# Side-chain swaps in a minibinder against an antibiotic biosynthesis monooxygenase

The target is a bacterial antibiotic biosynthesis monooxygenase.

Target sequence: MLKRIWRGWTRPANADAYEELLRSTVFPGIKDRAIPGFIAIELLRRSLDTEVEFMTIMTFADDDAVVRFAGPSKEAVVPPAARKLLSRYEPHAAQYELRIG

Starting binder sequence: DEEFKELARRALANRAASRLLRIAINVLLELDREVEEGVAAGKTPEQVMAAYESNGALMYSQYESMLSRFKAILKRFLKENAGNQ

This is the structural model for those sequences.
Amino acid sequence: MLKRIWRGWTRPANADAYEELLRSTVFPGIKDRAIPGFIAIELLRRSLDTEVEFMTIMTFADDDAVVRFAGPSKEAVVPPAARKLLSRYEPHAAQYELRIG
Amino acid sequence: DEEFKELARRALANRAASRLLRIAINVLLELDREVEEGVAAGKTPEQVMAAYESNGALMYSQYESMLSRFKAILKRFLKENAGNQ
Repeated sequence: MLKRIWRGWTRPANADAYEELLRSTVFPGIKDRAIPGFIAIELLRRSLDTEVEFMTIMTFADDDAVVRFAGPSKEAVVPPAARKLLSRYEPHAAQYELRIG
Repeated sequence: DEEFKELARRALANRAASRLLRIAINVLLELDREVEEGVAAGKTPEQVMAAYESNGALMYSQYESMLSRFKAILKRFLKENAGNQ
């Protein structure tokens, strides 16, 4: 199993709108793609001094499933609507092999 | 998308529309406008979305899915709040 981890940050004023957009449209849209080998997506949130940090953790069965989700380049997949609410984000997601879980 | 524009107009005029709903509507209206302007300038929708990510076809597919889902949210909102203006 693989974990694909990505972070984005919003201004505090946009944090709730960003989270709600992910909950109501973005995450359901990903799940509805029914990608073979996609297992789960989770959202984590924490407040910093001037920003709110979000982390997505995706779980995939193998590397082929990641390629089906993000394409061969495995670039960060940031929906345009979400991007308008983010102040900054990681250009690349990190992929980890699950060893203990 | 003419259906989305009409639903957005009605939802923004409704007193029950929350601040969060209004923000989401306006973000999607801006994207709808960007797609229309790009197509009018001779681009495909995928080419318009390529400005956001290198895989414009994937981005446009995700945008269409999100917009379709959001239109359903707006239709439900308007039905549930028909008496609020």

All structures and outcomes described here are computed predictions, and none rests on measurement.

## 1. Positions 30 and 52

The first mutant has tyrosine in place of Glu30, in the binder's helix 2, and glutamine in place of Tyr52, in helix 3. Glu30 forms a salt bridge with target Lys84, while Tyr52 lies against target Pro80 and Arg83 and hydrogen-bonds to Arg83 and Lys84.

This mutant is predicted to engage the target less strongly than the starting design, which remains the current lead. No reliable bound arrangement emerges. Removing two partners of Lys84 is a plausible cause, though the swaps cannot be judged separately.

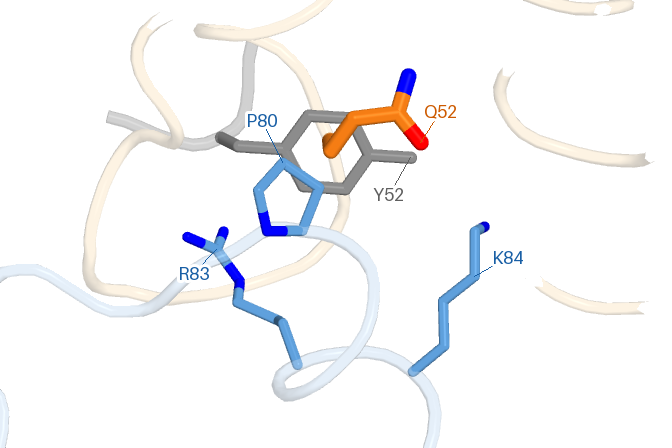
Glutamine (orange) in place of Tyr52 (gray), overlaid on the earlier pose, with target Pro80, Arg83 and Lys84 in blue. Dashes in these pictures mark polar contacts in a single prediction; some don't hold up in repeat predictions, and the text doesn't count them.

## 2. Position 53

Lysine stands in place of Glu53, in the loop after helix 3. The glutamate pairs with target Arg83 and hydrogen-bonds to the backbone of target Val78, but sits near the like-charged target Glu75.

Put simply, the swap is expected to make the binder stick less tightly, and it is dropped. The binder's placement becomes uncertain, perhaps because lysine turns attraction to Arg83 into repulsion.

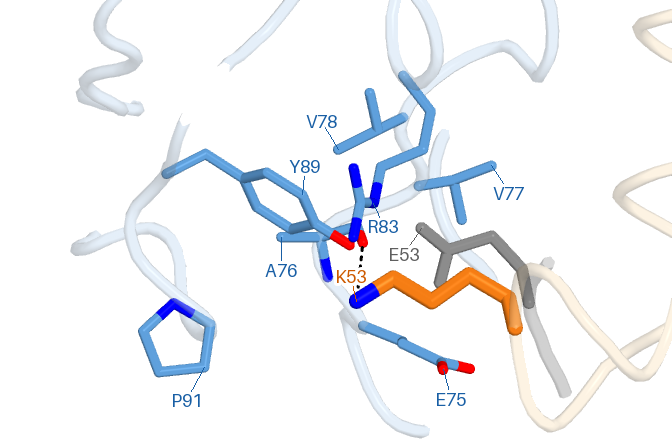
Lysine in place of Glu53, with target residues including Glu75, Val78 and Arg83.

## 3. Positions 53 and 65

Arginine in place of Glu53, the partner of target Arg83, accompanies valine in place of Ser65, a helix 4 residue that only grazes target Gly29.

The pair is flagged as probably looser in predicted binding than the current lead. Again the complex cannot be modelled with confidence. Both basic residues at position 53 now appear in poorer mutants, suggesting that positive charge is unwelcome there, although the valine may contribute.

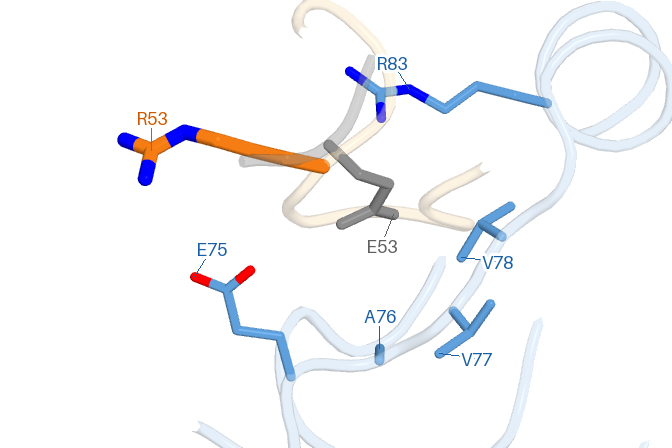
Arginine in place of Glu53, overlaid on the earlier pose, with target Glu75 to Val78 and Arg83.

## 4. Position 20

This mutant carries valine in place of Leu20, which rests on target Asp16 and Ala17 from helix 2.

With valine present, the target is predicted to be engaged far better, and the mutant becomes the current lead. Val20 keeps both contacts and adds target Glu20. Binder Arg19 settles against target Ala13, while binder Met59 leaves target Val78. The shorter side chain probably lets the two helices fit together more closely.

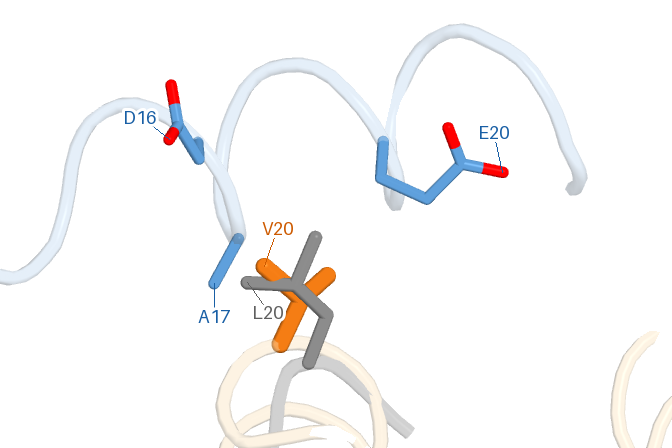
Valine in place of Leu20, with target Asp16, Ala17 and Glu20.

## 5. Positions 70 and 73

Helix 4 receives glutamine in place of Phe70 and threonine in place of Ile73. The original residues lie against target Thr25 and Ser24, respectively.

The modelled mutant engages the target far less strongly than the current lead. Neither new residue holds a steady contact, and binder Arg19 no longer packs against target Ala13. Smaller, more polar side chains seem to cover this patch poorly, but the share of each swap is unknown.

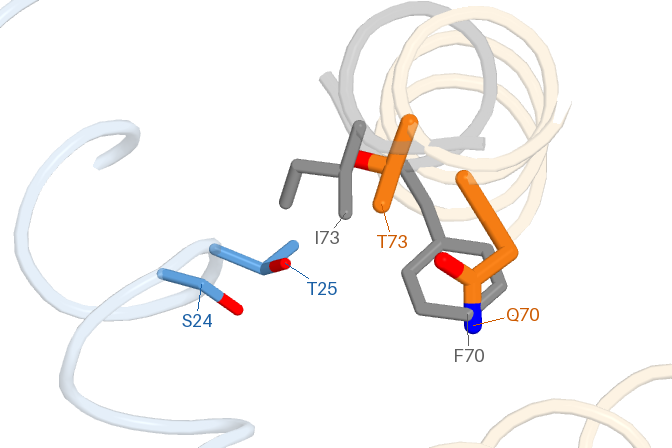
Glutamine in place of Phe70 and threonine in place of Ile73, with target Ser24 and Thr25.

## 6. Positions 62 and 66

Also in helix 4, methionine in place of Gln62 is combined with aspartate in place of Met66. Gln62 only brushes target Arg33, Val77 and Pro79, whereas Met66 rests on target Thr25 and Ala81.

In short, these swaps are predicted to make the binder stick far more tightly, and both enter the current lead. Met62 packs against target Val77 and Pro79, and Asp66 against target Thr25 and Val26. Binder Tyr52 and Glu53 also gain contacts. Better cover of a nonpolar target loop, reduced bulk at position 66, or both could be responsible.

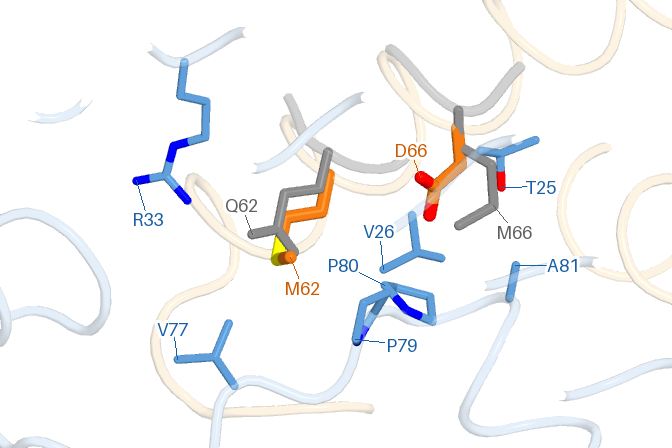
Methionine in place of Gln62 and aspartate in place of Met66, with target residues including Thr25, Val26, Val77 and Pro79.

## 7. Positions 23 and 66

The swaps are valine in place of Ile23, which meets target Ala17 from helix 2, and histidine in place of Asp66, which meets target Thr25 and Val26.

The prediction flags this mutant as probably looser than the current lead. Both positions keep their partners, and His66 also reaches target Pro79, but binder Leu28 loses target Ala81 and binder Glu53 loses target Val77. The ring may prop the surfaces apart, though shortening residue 23 could also matter.

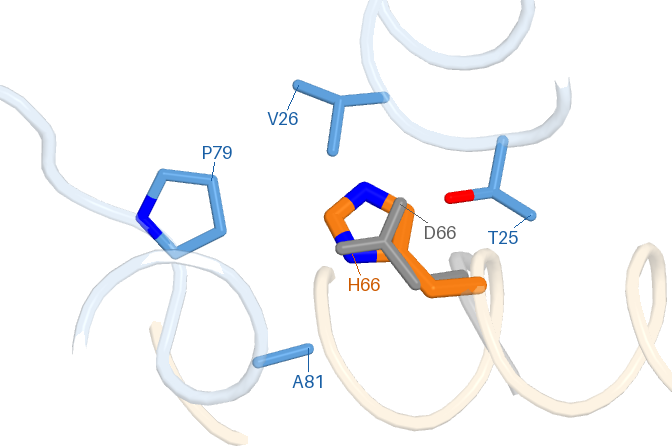
Histidine in place of Asp66, with target Thr25, Val26, Pro79 and Ala81.

## 8. Positions 52 and 63

Methionine in place of Tyr52 comes with isoleucine in place of Tyr63. Tyr52 lies across target Pro80, Arg83 and Lys84, hydrogen-bonding to the last two, while Tyr63 in helix 4 scarcely reaches Pro80.

With these swaps, the computed engagement is far worse than that of the current lead, and no dependable pose results. Methionine lacks the ring and hydroxyl of Tyr52, which may explain the loss, but Tyr63 could have a supporting role of its own.

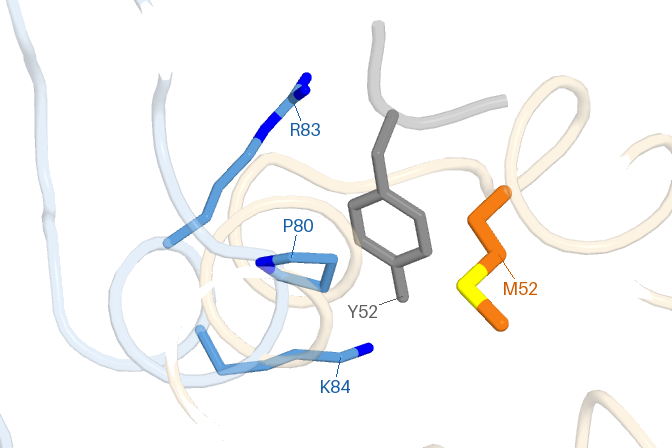
Methionine in place of Tyr52, overlaid on the earlier pose, with target Pro80, Arg83 and Lys84.

## 9. Positions 28 and 53

This mutant has phenylalanine in place of Leu28 and glycine in place of Glu53. Leu28, in helix 2, contacts target Ala81. Glu53 touches target Val77 and hydrogen-bonds to the backbone of target Val78, close to target Glu75.

The mutant is predicted to engage the target more strongly than the current lead, and replaces it. Phe28 spans target Leu21 and Ala81, while Gly53 makes no lasting contact. Binder Tyr63 gains target Pro80, although binder Tyr52 loses its backbone hydrogen bond to target Arg83 and binder Phe70 eases off target Thr25. The gain may reflect added nonpolar contact, relief of repulsion from Glu75 or a more accommodating loop.

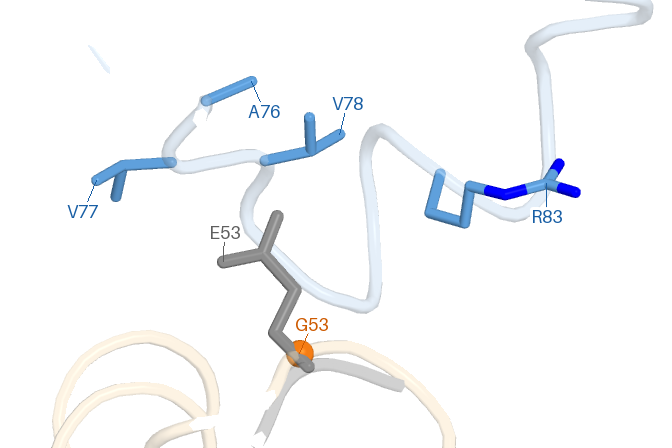
Glycine in place of Glu53, with target Ala76, Val77, Val78 and Arg83.

## 10. Positions 27 and 52

Glutamine in place of Val27 is paired with valine in place of Tyr52. Val27, in helix 2, sits among target Ala81, Lys84 and Leu85, and Tyr52 covers target Pro80, Arg83 and Lys84.

Put simply, the binder is expected to stick less tightly, so neither swap is kept. Gln27 retains only Leu85, and Val52 has no stable contact. New contacts from helix 4 apparently cannot offset the thinner cover of this target helix.

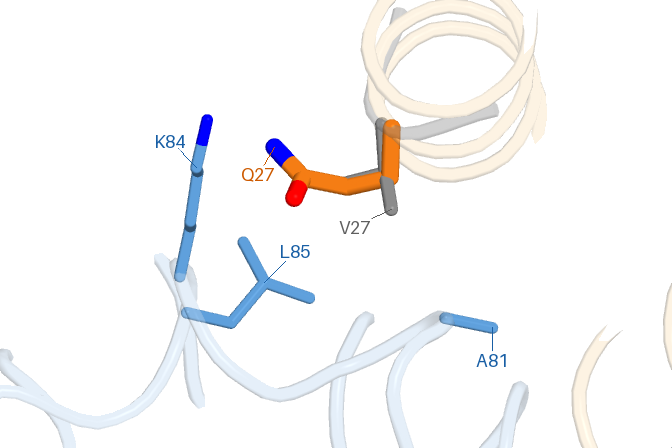
Glutamine in place of Val27, with target Ala81, Lys84 and Leu85.

## 11. Positions 23 and 31

Helix 2 takes methionine in place of both Ile23 and Leu31. The first contacts target Ala17, and the second target Pro80, Ala81 and Lys84.

This pair is flagged as probably looser in modelled binding than the current lead. The methionines keep those partners and Met23 adds target Asn14. The binder's backbone gains hydrogen bonds to target Arg83, while its Arg19 and Tyr63 lose packing. These mixed changes do not clearly explain the result.

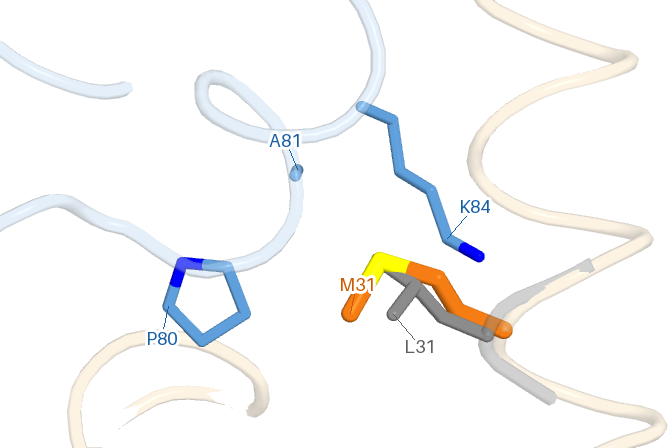
Methionine in place of Leu31, with target Pro80, Ala81 and Lys84.

## 12. Position 66

The single swap is serine in place of Asp66, which lies against target Thr25 and Val26.

With serine present, the target is predicted to be engaged about as well as by the current lead, which keeps aspartate. Ser66 only skims those residues, and binder Met62 picks up target Ile30. Negative charge therefore looks dispensable here, and modest size may be what counts.

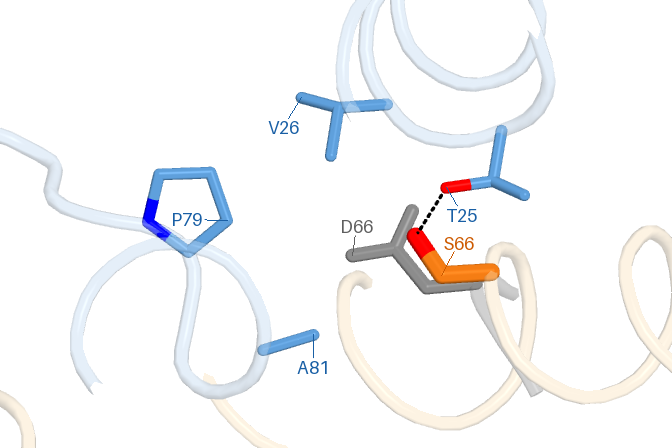
Serine in place of Asp66, with target Thr25, Val26, Pro79 and Ala81.

## 13. Position 70

Tyrosine in place of Phe70 adds a hydroxyl to a ring that now makes only glancing contact with target Thr25.

The mutant is computed to engage the target about as strongly as the current lead, and is not adopted. Tyr70 touches Thr25 just as lightly, so the hydroxyl appears to find no useful partner.

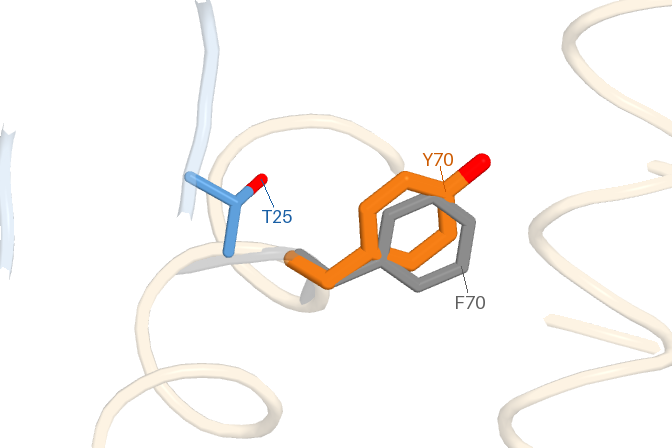
Tyrosine in place of Phe70, with target Thr25.

## 14. Positions 59 and 69

Helix 4 carries glutamine in place of Met59 and tyrosine in place of Arg69. Met59 contacts target Pro80, while Arg69 runs along target Thr25, Pro28 and Gly29 to a salt bridge with Asp32.

In plain terms, the binder is predicted to stick much as before, and the current lead stands. Gln59 keeps Pro80 and hydrogen-bonds to the backbone of target Val78. Tyr69 preserves most of the packing and hydrogen-bonds to Asp32 and the backbone of Pro28. These bonds may compensate for the lost salt bridge.

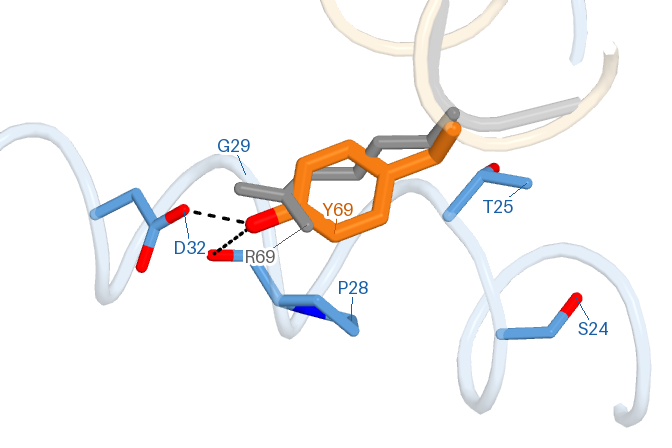
Tyrosine in place of Arg69, with target Ser24, Thr25, Pro28, Gly29 and Asp32.

## 15. Positions 28 and 70

Leucine stands in place of both Phe28, which spans target Leu21 and Ala81, and Phe70, which brushes target Thr25.

The prediction flags the mutant as probably indistinguishable from the current lead, which is retained. Leu28 keeps only Ala81, and Leu70 stays marginal. Binder Tyr63 loses target Pro80, but gains elsewhere, including a hydrogen bond from binder Asp66 to target Thr25, may restore the balance. Neither ring seems essential.

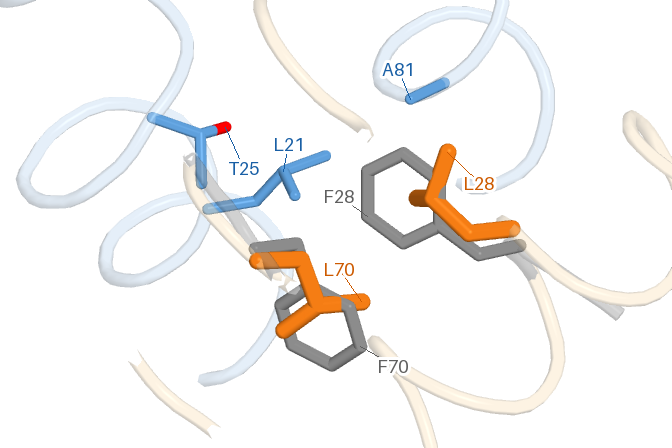
Leucine in place of Phe28 and Phe70, with target Leu21, Thr25 and Ala81.

## 16. Positions 52 and 54

This mutant combines serine in place of Tyr52 with methionine in place of Ser54. Tyr52 covers target Pro80, Arg83 and Lys84, and the loop residue Ser54 hydrogen-bonds to target Glu75.

With both swaps, predicted engagement is about as good as that of the current lead, which is unchanged. Ser52 merely grazes Glu75, but Met54 lies against target Ala76, Val78 and Tyr89, and binder Met59 and Met62 gain contacts. This new nonpolar packing plausibly makes up for the missing tyrosine.

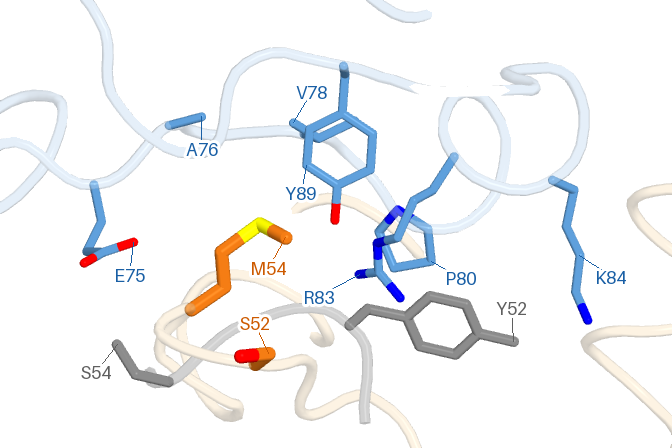
Serine in place of Tyr52 and methionine in place of Ser54, with target residues including Glu75, Val78, Pro80 and Tyr89.

## 17. Positions 66 and 70

Tryptophan in place of Asp66 accompanies glutamine in place of Phe70. Asp66 rests on target Thr25 and Val26, and Phe70 lightly touches Thr25.

The mutant is predicted to engage the target far less strongly than the current lead. Trp66 additionally reaches target Pro79 and Ala81, and Gln70 hydrogen-bonds to Thr25, yet binder Tyr63, Arg69 and Ile73 lose target Pro80, Gly29 and Ser24, respectively. The large ring may lever helix 4 away. However, Gln70 also appears in mutant 5, so either swap could be responsible.

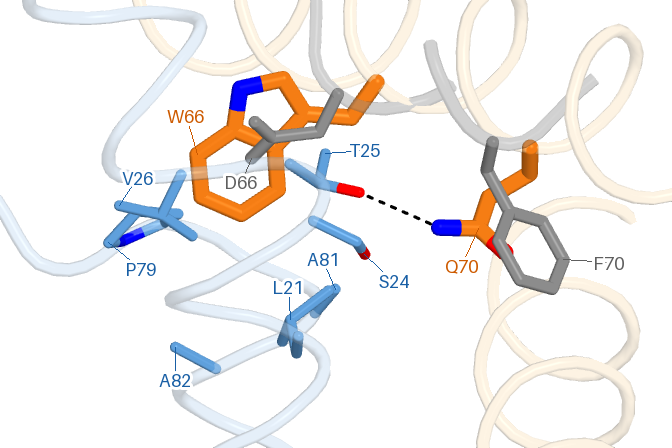
Tryptophan in place of Asp66 and glutamine in place of Phe70, with target residues including Thr25, Val26, Pro79 and Ala81.

## 18. Positions 31 and 69

The swaps are serine in place of Leu31, which contacts target Pro80, Ala81 and Lys84, and lysine in place of Arg69, the partner of target Asp32.

Put simply, the modelled binder sticks about as before, and neither swap is carried forward. Lys69 preserves the salt bridge and most of the packing. Ser31 hardly reaches its neighbours on the target, and binder Tyr52 and Met59 lose some packing, suggesting that the leucine's contacts are expendable.

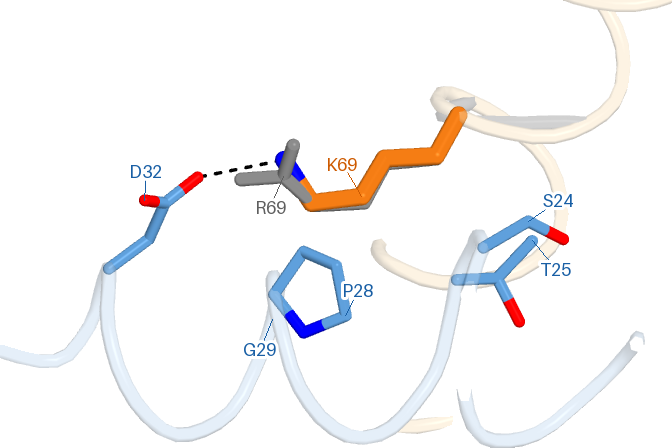
Lysine in place of Arg69, with target Ser24, Thr25, Pro28, Gly29 and Asp32.

## 19. Positions 30 and 31

Helix 2 has alanine in place of Glu30, which pairs with target Lys84, and valine in place of Leu31, which meets target Pro80, Ala81 and Lys84.

The mutant is flagged as probably indistinguishable in predicted binding, so the current lead stays. Ala30 scarcely touches Lys84, Val31 keeps Pro80 and Lys84, and binder Tyr52 and Met59 again lose some packing. Binder Glu34 also pairs with Lys84, which may make Glu30 redundant.

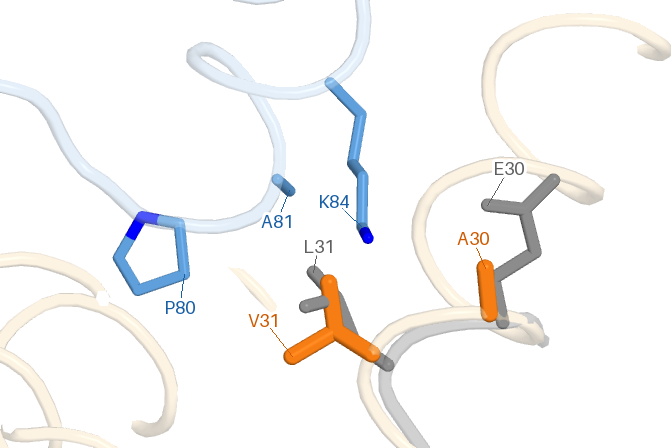
Alanine in place of Glu30 and valine in place of Leu31, with target Pro80, Ala81 and Lys84.

## The best design and what the target favors

Mutant 9 is the best design overall, with a confidently modelled interface and far better predicted binding than the start. It carries Val20, Phe28, Gly53, Met62 and Asp66.

Final binder sequence: DEEFKELARRALANRAASRVLRIAINVFLELDREVEEGVAAGKTPEQVMAAYGSNGALMYSMYESDLSRFKAILKRFLKENAGNQ

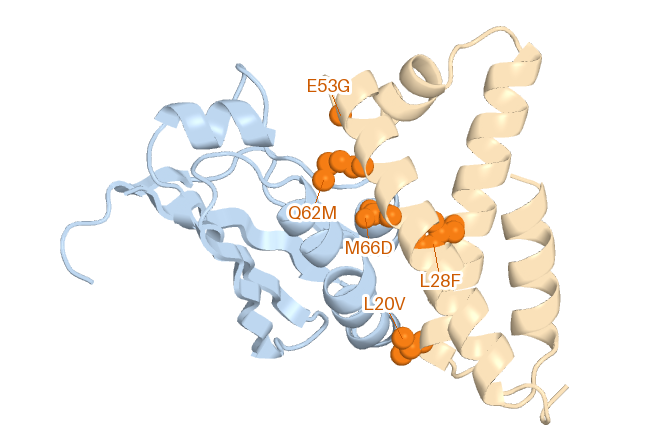
The final complex, with the target pale blue, the binder pale orange and side chains that differ from the start as orange spheres.

On binder helix 2, the predictions favor compact valine at position 20, against target Asp16, Ala17 and Glu20, the only gain traced to a single swap. Nonpolar residues at 23, 27 and 28 extend the interface over target Ala17, Ala81 and Leu85, while binder Glu30 and Glu34 face target Lys84. Positions 30 and 31 tolerate smaller side chains.

Around target Val77 to Lys84, the predictions favor nonpolar cover from binder Tyr52 and Met62. Replacing that tyrosine is tolerated only in the mutant that also supplies Met54. Further along helix 4, they favor a small residue at 66 and hydrophobic ones at 70 and 73. Position 69 accepts arginine, lysine or tyrosine, each able to lie along the target helix and bond to its Asp32.

The predictions disfavor positive charge at binder position 53. On the less certain evidence of paired swaps, they also disfavor bulky rings at 66, glutamine at 27 or 70, and methionine at 23 and 31 together. Side chains that fit without displacing their neighbours appear to serve better than those that simply reach more of the target.